Nanobody substitutions against a bacterial nuclear transport factor 2 family protein

The target, a bacterial nuclear transport factor 2 family protein: MASAVDLWHQCVENASLNPEMMTEDVVFHSPYVYTPIKGKINVSRYLEAAGMVFLNSNFRYIEEIIGDKQACLVFEVTINDLYVNGVDYLIWNDQQKLTEIRVFIRPFEALNEIKKFMVKYL

The starting binder, a nanobody: AVQLQASGGGFVQPGGSLRLSCAASGFTFSTYGMGWFRQAPGKEREFVSYILPIFGWTYYEDSVKGRFTISRDNSKNTVYLQMNSLRAEDTATYYCAAERYTLDMRTYEQYWGQGTQVTVSS

Co-folded model of the target and the binder:
């Protein structure tokens, strides 16, 4: 059984989310809005859009803190000359399926512009 | 004006197959998620299948998994539903829908077709 973190890295490297890596009731907390995104279909749509915005040749993870059922994956990327630094906080169950995803982004000027790009793909 | 025209319904024996088509016009088809829904007489409209606009991942209601296949052709502005191993319980009017979402995954725009009748009877 592949680990949730290994599967996540494969999806990022391939720019291709695999919905089977998530539970049906997965919850995603976006950096842009208060309201959590619930359910595999909605979260998959959101992550598909995020892939279009974030996953280019400059995206990389620079620090990873991996626990028993949770991980913080710190990333950097440059998008249209905007420096983006963020954290993918992943939580998974005993079957190595993601149950919760939280994304944090700095700086504010990048966050403000990136949310505009996200709307293009939703 | 936006139009979604579903076609391909008909009468078929149990175990048979049908292919539904939904031709779209009046909007930028490639940016919308597309879905199929169905409604039997006296019942609420229910989800059947959905296909994402960018990477084309698909989702199915449990009772149709393995029997139905959704696909899209952006060059023809058309979504399809291949329905195999049909059962009497699949009898319904089938509707296609086109959807886009806000940052919190509330429906931003939603369009419905008029539907096509599928009747499975011996």
């Amino acid at each position: 059984m592949a680990s949730a973190v290994d599967l996540w890295h494969q999806c990022v490297e391939n720019a291709s989310l695999n919905p089977e890596m998530m539970t049906e009731d997965v919850v995603f907390h976006s950096p842009y809005v208060y309201t959590p995104i619930k359910g595999k279909i909605n979260v998959s749509r959101y992550l598909e859009a995020a892939g279009m915005v974030f996953l280019n040749s400059n995206f990389r993870y620079i620090e990873e803190i991996i626990g028993d059922k949770q991980a913080c994956l710190v990333f950097e990327v440059t998008i249209n000359d905007l420096y983006v630094n963020g954290v993918d906080y992943l939580i998974w169950n005993d079957q190595q399926k993601l149950t919760e995803i939280r994304v944090f982004i700095r700086p504010f000027e990048a966050l403000n512009e990136i949310k505009k790009f996200m709307v293009k793909y939703l | 004006a936006v139009q979604l025209q579903a076609s391909g319904g008909g009468f078929v024996q149990p175990g048979g197959s049908l292919r539904l088509s939904c031709a779209a016009s009046g909007f930028t088809f490639s940016t919308y998620g597309m879905g199929w829904f169905r409604q039997a007489p006296g019942k609420e409209r229910e989800f059947v299948s959905y296909i994402l606009p960018i990477f084309g991942w698909t989702y199915y209601e449990d009772s149709v998994k393995g029997r139905f296949t959704i696909s899209r052709d952006n060059s023809k502005n058309t979504v399809y539903l291949q329905m195999n191993s049909l059962r009497a319980e699949d009898t319904a009017t089938y509707y296609c829908a086109a959807e886009r979402y806000t940052l919190d995954m509330r429906t931003y725009e939603q369009y419905w077709g008029q539907g096509t009748q599928v009747t499975v009877s011996s």

At the start, the binder's CDR2 loop lies along the target helix bearing I41, S44, R45 and E48. CDR3 reaches target Y32, V33, R45 and Y46, and the target's C-terminal stretch from K115 to L122. Numbering is sequential along each chain and follows no antibody scheme.

All structures and binding changes here are computed, not measured, and reflect how a structure prediction model rates each variant's interface. Each step modifies the baseline, meaning the best design so far, and is compared with it.

Step 1. Binder L103 in CDR3 rests against target Y32, V33, K115 and V119, and its backbone hydrogen-bonds to target Y46. What happens to binding in the L103F variant? Result: It is predicted to go down, so the baseline stays. The model cannot place the variant reliably. The larger, rigid ring may fit poorly in a space that suits leucine.

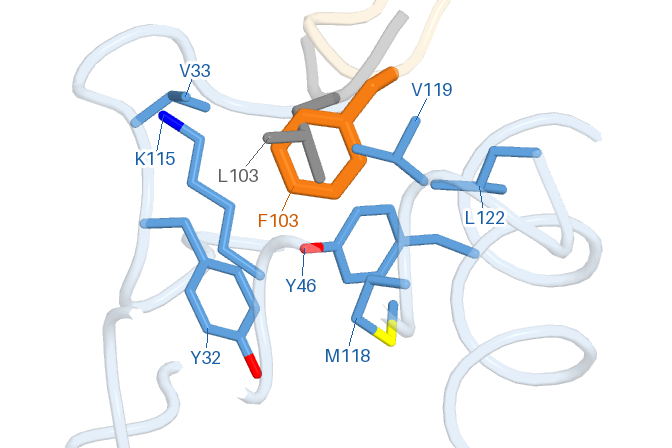
L103F among target Y32, V33, Y46, K115 and V119, with the old side chain gray, the new one orange and target residues blue. Here and below, any dashes link polar atoms that lie close in one sampled model; a bond that most other predictions lack is treated as absent in the text.

Step 2. Binder I54 touches target E48, M52 and Y121. Binder E99 and T102 only graze target R45 and L122, respectively, and binder S30 has no lasting contact. How is binding affected by S30R+I54G+E99M+T102D? Result: Very negatively, by prediction, and the baseline stands. No dependable pose emerges. Removing the hydrophobic side chain at 54 is a plausible cause, but any of the four substitutions could contribute.

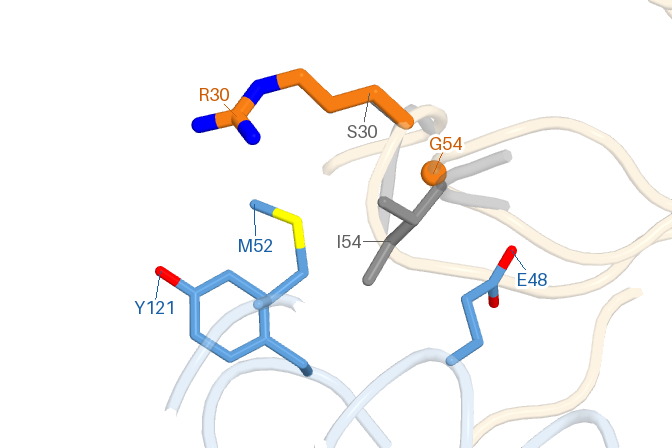
I54G and S30R, with the variant laid onto the earlier design's pose and target E48, M52 and Y121 drawn.

Step 3. Binder G33 grazes target R45, while binder Y50 touches target I41 and hydrogen-bonds to R45. Binder I54 meets target E48, M52 and Y121, and binder M105 lies against target I37, N42, R45 and Y46. Does G33D+Y50F+I54F+M105G strengthen or weaken the complex? Result: It strengthens the modelled complex, and all four substitutions enter the baseline. The new D33 forms a salt bridge with target R45, and F54 keeps the contacts of isoleucine. F50 loses its hydrogen bond, and G105 only brushes target I37. Pairing an acid with the arginine may help, as may the broader ring at 54, but their effects are not separated.

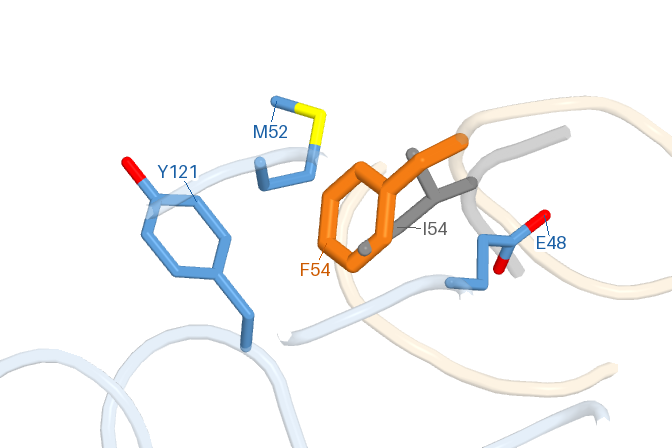
I54F beside target E48, M52 and Y121.

Step 4. Binder F54 sits against target E48, M52 and Y121, with a backbone hydrogen bond to E48. Could you tell me whether F54Y improves affinity? Result: Yes, predicted affinity improves, and Y54 joins the baseline. Tyrosine keeps the same partners, so its own contacts do not explain the gain. Elsewhere, binder F47 reaches target I41, and binder W57 leaves target P19 to touch C11 and hydrogen-bond to the A15 backbone. The benefit may come from this reseating of the loop.

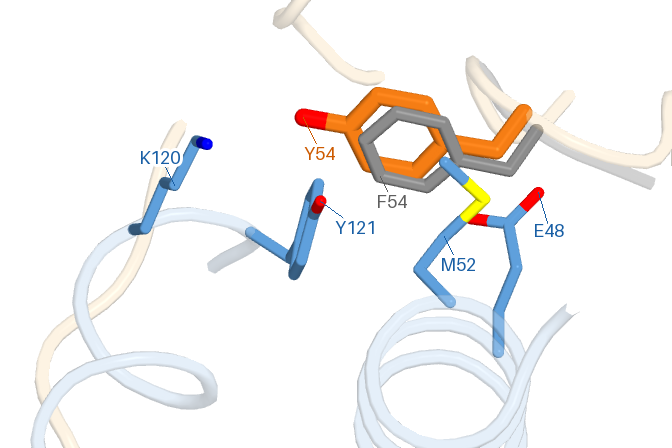
F54Y with target E48, M52, K120 and Y121.

Step 5. Binder E109 in CDR3 has no lasting contact with the target. What happens to binding in the E109I variant? Result: It is expected to fall sharply, so E109 stays. Isoleucine makes no lasting contact either. Binder Y101, however, loses hydrogen bonds to target R45 and the L122 backbone, while gaining other contacts with target N42 and L122. The glutamate may help hold CDR3 in shape.

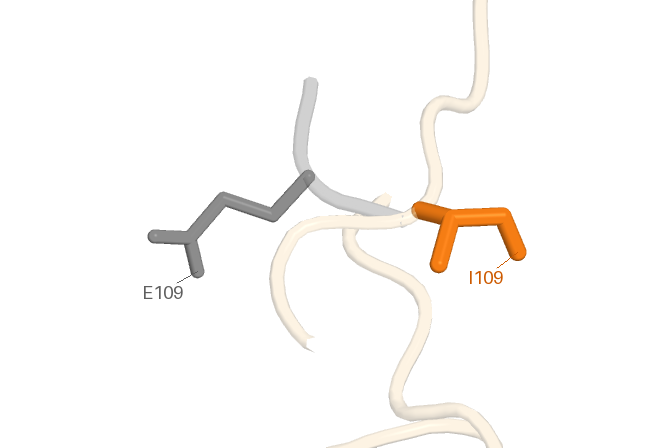
E109I, with no target residue near enough to draw.

Step 6. Binder D33 pairs with target R45, and binder Y54 rests on target E48, M52 and Y121. Binder F50 skims target I41 and R45, as binder G105 does target I37. How is binding affected by D33G+F50Y+Y54G+G105M? Result: Negatively, by a wide predicted margin, and the baseline is unchanged. Y50 regains its hydrogen bond to target R45, and M105 its original contacts. The salt bridge disappears, however, and G54 keeps only its backbone bond to target E48. Losing the ring and the charge pair probably outweighs what is restored.

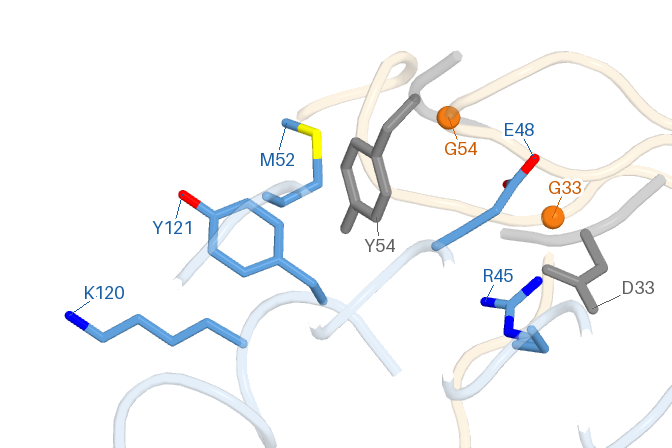
Y54G and D33G with target R45, E48, M52 and Y121.

Step 7. Binder F50 lightly touches target I41 and R45, binder P53 grazes target E48, and binder R106 has no stable partner. Binder Y101 lies against target R45, hydrogen-bonds to it, and pairs backbone to backbone with target L122. Does F50Y+P53R+Y101F+R106N strengthen or weaken the complex? Result: It is predicted to strengthen it, and this variant becomes the baseline. The new R53 hydrogen-bonds to the backbones of target Y121 and L122, and its own backbone bonds to target E48. F101 keeps the old contacts except the hydrogen bond to target R45. Binder Y50 rests on target I41, and binder K65 gains a salt bridge with target E20. Arginine suits the exposed carbonyls at a helix end, which may explain the gain, though it is not tested alone.

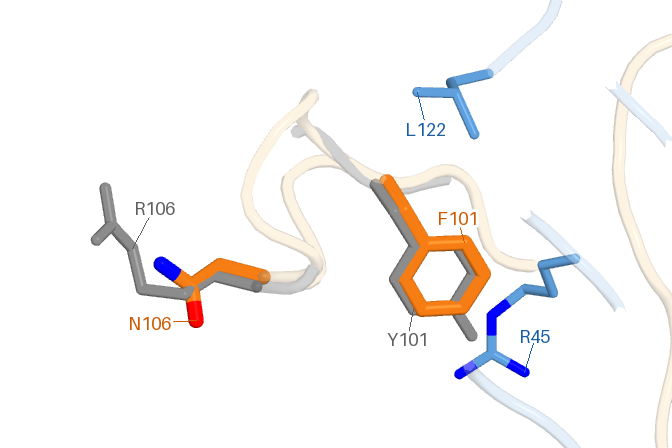
Y101F and R106N, with target R45 and L122.

Step 8. Binder T107 in CDR3 makes no persistent contact with the target. Could you tell me whether T107P improves affinity? Result: No, computed affinity drops, and T107 is kept. Proline finds no partner either, and binder W57 loses its hold on target C11 and A15. Proline may constrain CDR3 and shift how the binder sits, but the link is indirect.

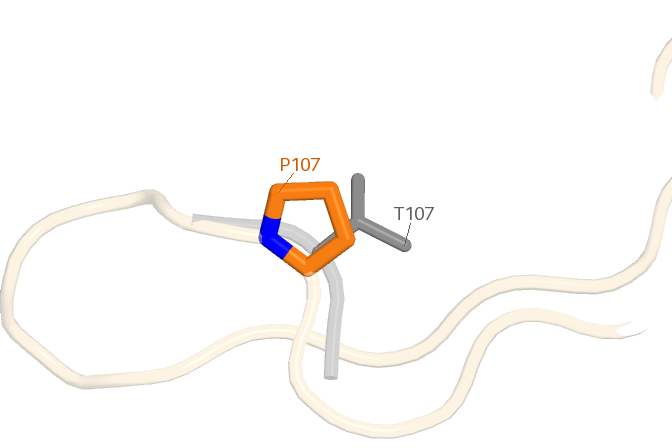
T107P, with no target residue close enough to show.

Step 9. Binder R53 bonds to target E48, Y121 and L122, and binder Y54 covers target E48, M52 and Y121. Binder F101 meets target R45 and L122, while binder G105 brushes target I37. What happens to binding in the R53P+Y54I+F101Y+G105M variant? Result: Predicted binding goes down steeply, so the baseline holds. The pose is too uncertain to read contacts from. All four substitutions restore starting residues, and giving up R53 and Y54 together is a likely part of the cost.

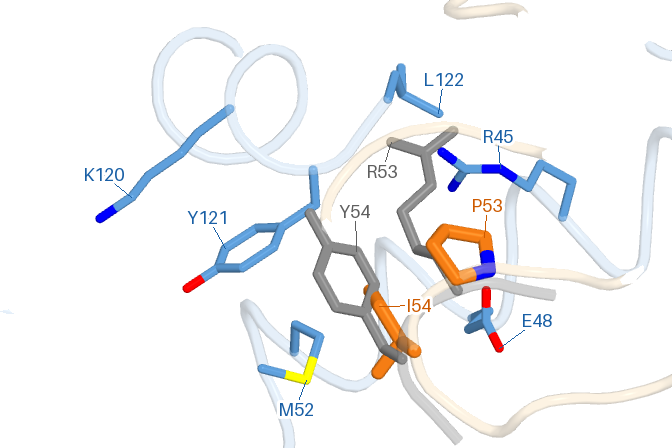
Y54I and R53P with target R45, E48, M52, Y121 and L122.

Step 10. Binder W57 in CDR2 nestles among target C11, A15, L17, S44, L47 and E48, and hydrogen-bonds to the A15 backbone. How is binding affected by W57R? Result: Very negatively in the model, and W57 remains. Arginine bonds to target S16 and the L17 backbone and touches P19, while binder Y54 and F55 lose their backbone bonds to target E48. A flexible, charged chain seems unable to replace a broad ring in this partly hydrophobic patch.

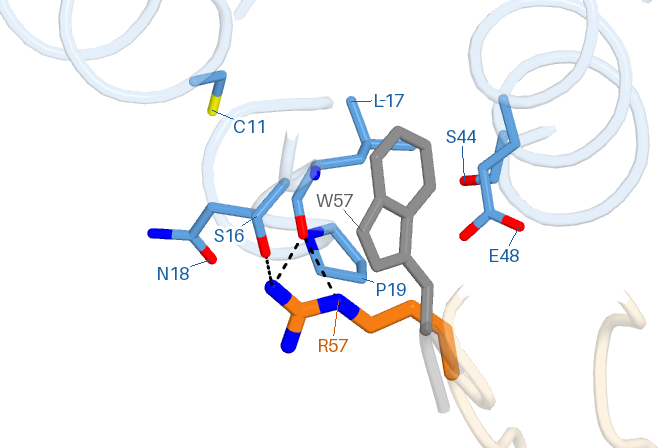
W57R among target C11, S16, L17, P19, S44 and E48.

Step 11. Binder Y54 contacts target E48, M52 and Y121, and binder Y59 contacts target L17, K40, I41 and S44. Binder F101 meets target R45 and L122, and binder D104 skims target V33, T35 and I37. Does Y54L+Y59H+F101H+D104N strengthen or weaken the complex? Result: It weakens the predicted complex and is set aside. L54 keeps the old partners and adds target A49, but H59 loses target L17. H101 gains a hydrogen bond to target R45 and loses the backbone pairing with L122. The larger aromatic rings may fit better, though no single substitution can be blamed.

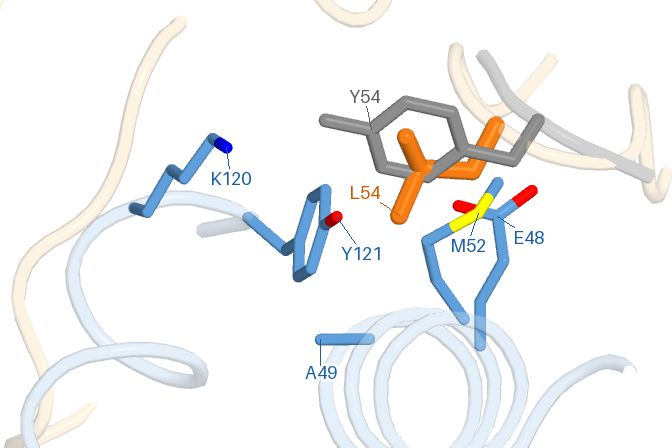
Y54L beside target E48, A49, M52 and Y121.

Step 12. Binder F55 in CDR2 lies on target A15, E48, G51 and M52, with a backbone bond to E48. Could you tell me whether F55Y improves affinity? Result: No, affinity is expected to drop, so F55 stays. Tyrosine loses target G51, and binder W57 slips from target C11 and A15 toward S16. The added hydroxyl may be awkward on this close-fitting surface and so disturb the nearby tryptophan.

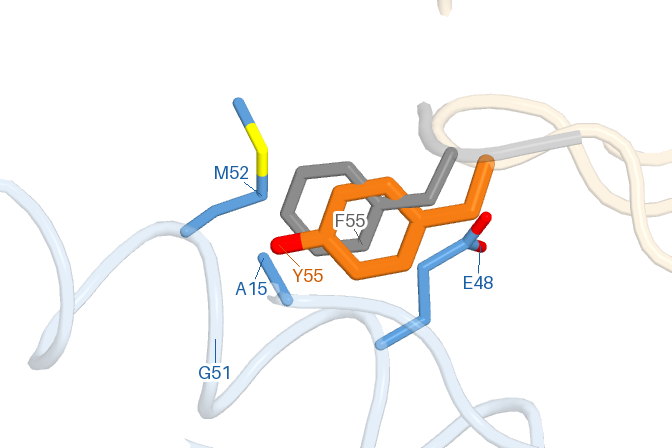
F55Y with target A15, E48, G51 and M52.

Step 13. Binder R53 and Y54 together engage target E48, M52, Y121 and L122. Binder F101 meets target R45 and L122, and binder T107 has no regular contact. What happens to binding in the R53P+Y54G+F101Y+T107P variant? Result: It is predicted to go far down, leaving the baseline in place. P53 merely grazes target E48 and Y121, and G54 retains only its backbone bond, while Y101 preserves the contacts of phenylalanine. The losses in CDR2 probably matter, although T107P is also unfavorable alone.

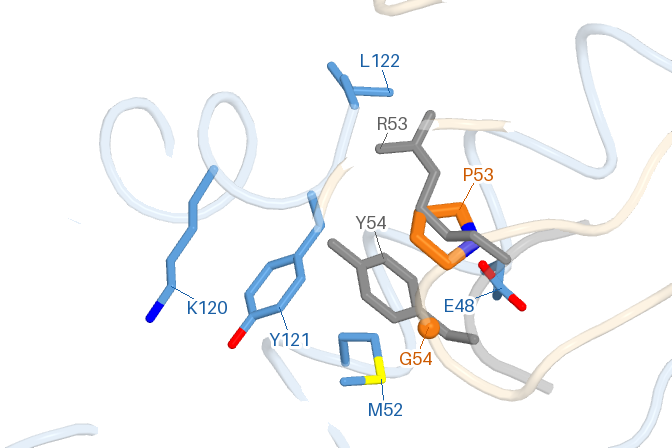
Y54G and R53P with target E48, M52, Y121 and L122.

Step 14. Binder R100 in CDR3 makes only glancing contact with target L122. How is binding affected by R100V? Result: The computed effect is strongly negative, and R100 is retained. Valine grazes the same residue, and the salt bridge between binder K65 and target E20 is lost. The local contacts do not explain so large a drop. Arginine may support the loop's shape or charge balance.

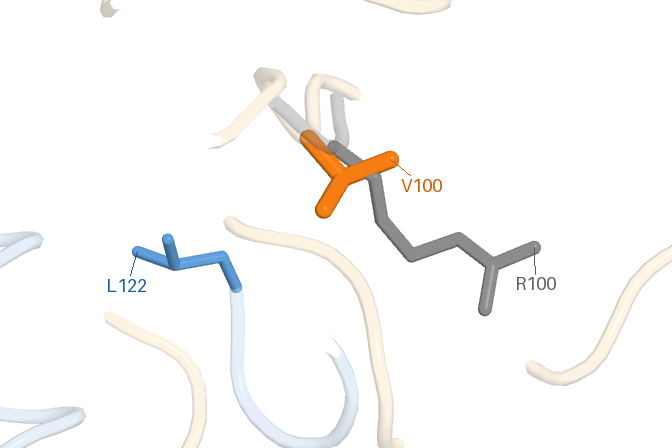
R100V near target L122.

Step 15. Binder F55 covers target A15, E48, G51 and M52, and binder W57 fills the patch around target C11, L17 and L47. Binder D104 skims target V33, T35 and I37, and binder G105 brushes that same I37. Does F55Y+W57T+D104Y+G105R strengthen or weaken the complex? Result: It greatly weakens the modelled complex, so none of these is kept. Y55 adds hydrogen bonds to the backbones of target G51 and M52, Y104 reaches target V33, K115 and V119, and R105 finds no steady partner. T57 touches target P19 and bonds to E48 but gives up the tryptophan's broad packing. That loss may outweigh the new contacts, in keeping with step 10.

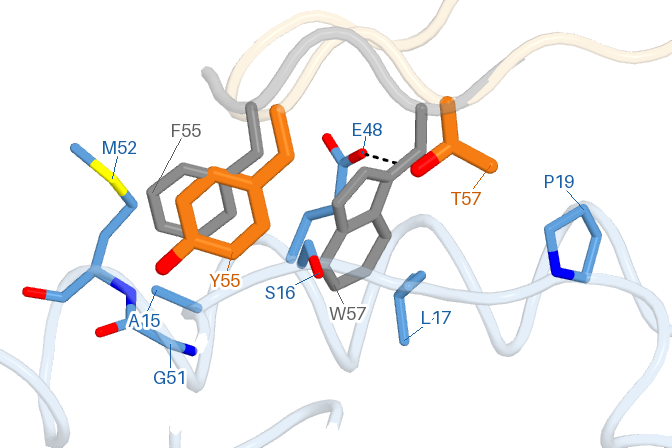
F55Y and W57T among target A15, L17, P19, E48, G51 and M52.

The best design is the baseline from step 7, which differs from the start by G33D+P53R+I54Y+Y101F+M105G+R106N. It is predicted to bind far better than the starting nanobody, and its interface is modelled with confidence.

Its sequence: AVQLQASGGGFVQPGGSLRLSCAASGFTFSTYDMGWFRQAPGKEREFVSYILRYFGWTYYEDSVKGRFTISRDNSKNTVYLQMNSLRAEDTATYYCAAERFTLDGNTYEQYWGQGTQVTVSS

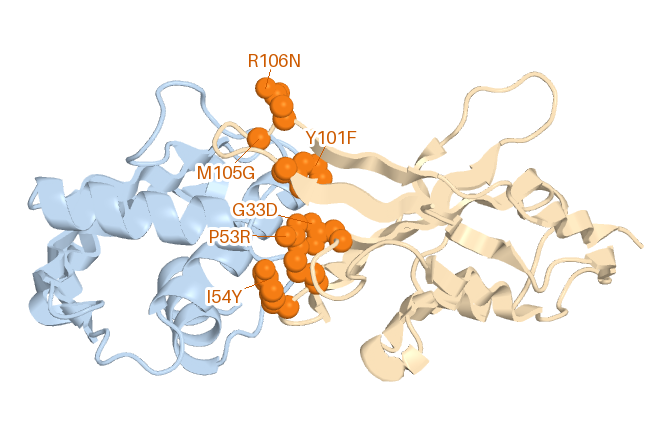
The whole final complex, with the target pale blue, the binder pale orange and side chains that differ from the start as orange spheres.

What does this target want from a binder? The predictions favor an aromatic CDR2 whose backbone at 53 to 55 hydrogen-bonds to target E48. Single substitutions support tyrosine over phenylalanine at 54, against target M52 and Y121, but phenylalanine over tyrosine at 55, over target G51. They also support tryptophan at 57, among target C11, A15, L17 and L47. Binder Y50, L52 and Y59 complete the cover of the target helix.

In CDR3, the predictions favor leucine at 103, against target Y32, V33 and V119. Binder R53 at the target's C-terminus, F101 against target R45, and binder D33, G105 and N106 are favored only as parts of groups. D33 deserves particular caution, since in the final model it sits near the like charge of target E48 and its earlier salt bridge is not evident.

The predictions argue against glycine at 54, replacing W57 with a polar or charged residue, phenylalanine at 103 and proline at 107. They also disfavor branched hydrophobic replacements for binder R100 and E109, even though these residues have little or no contact with the target.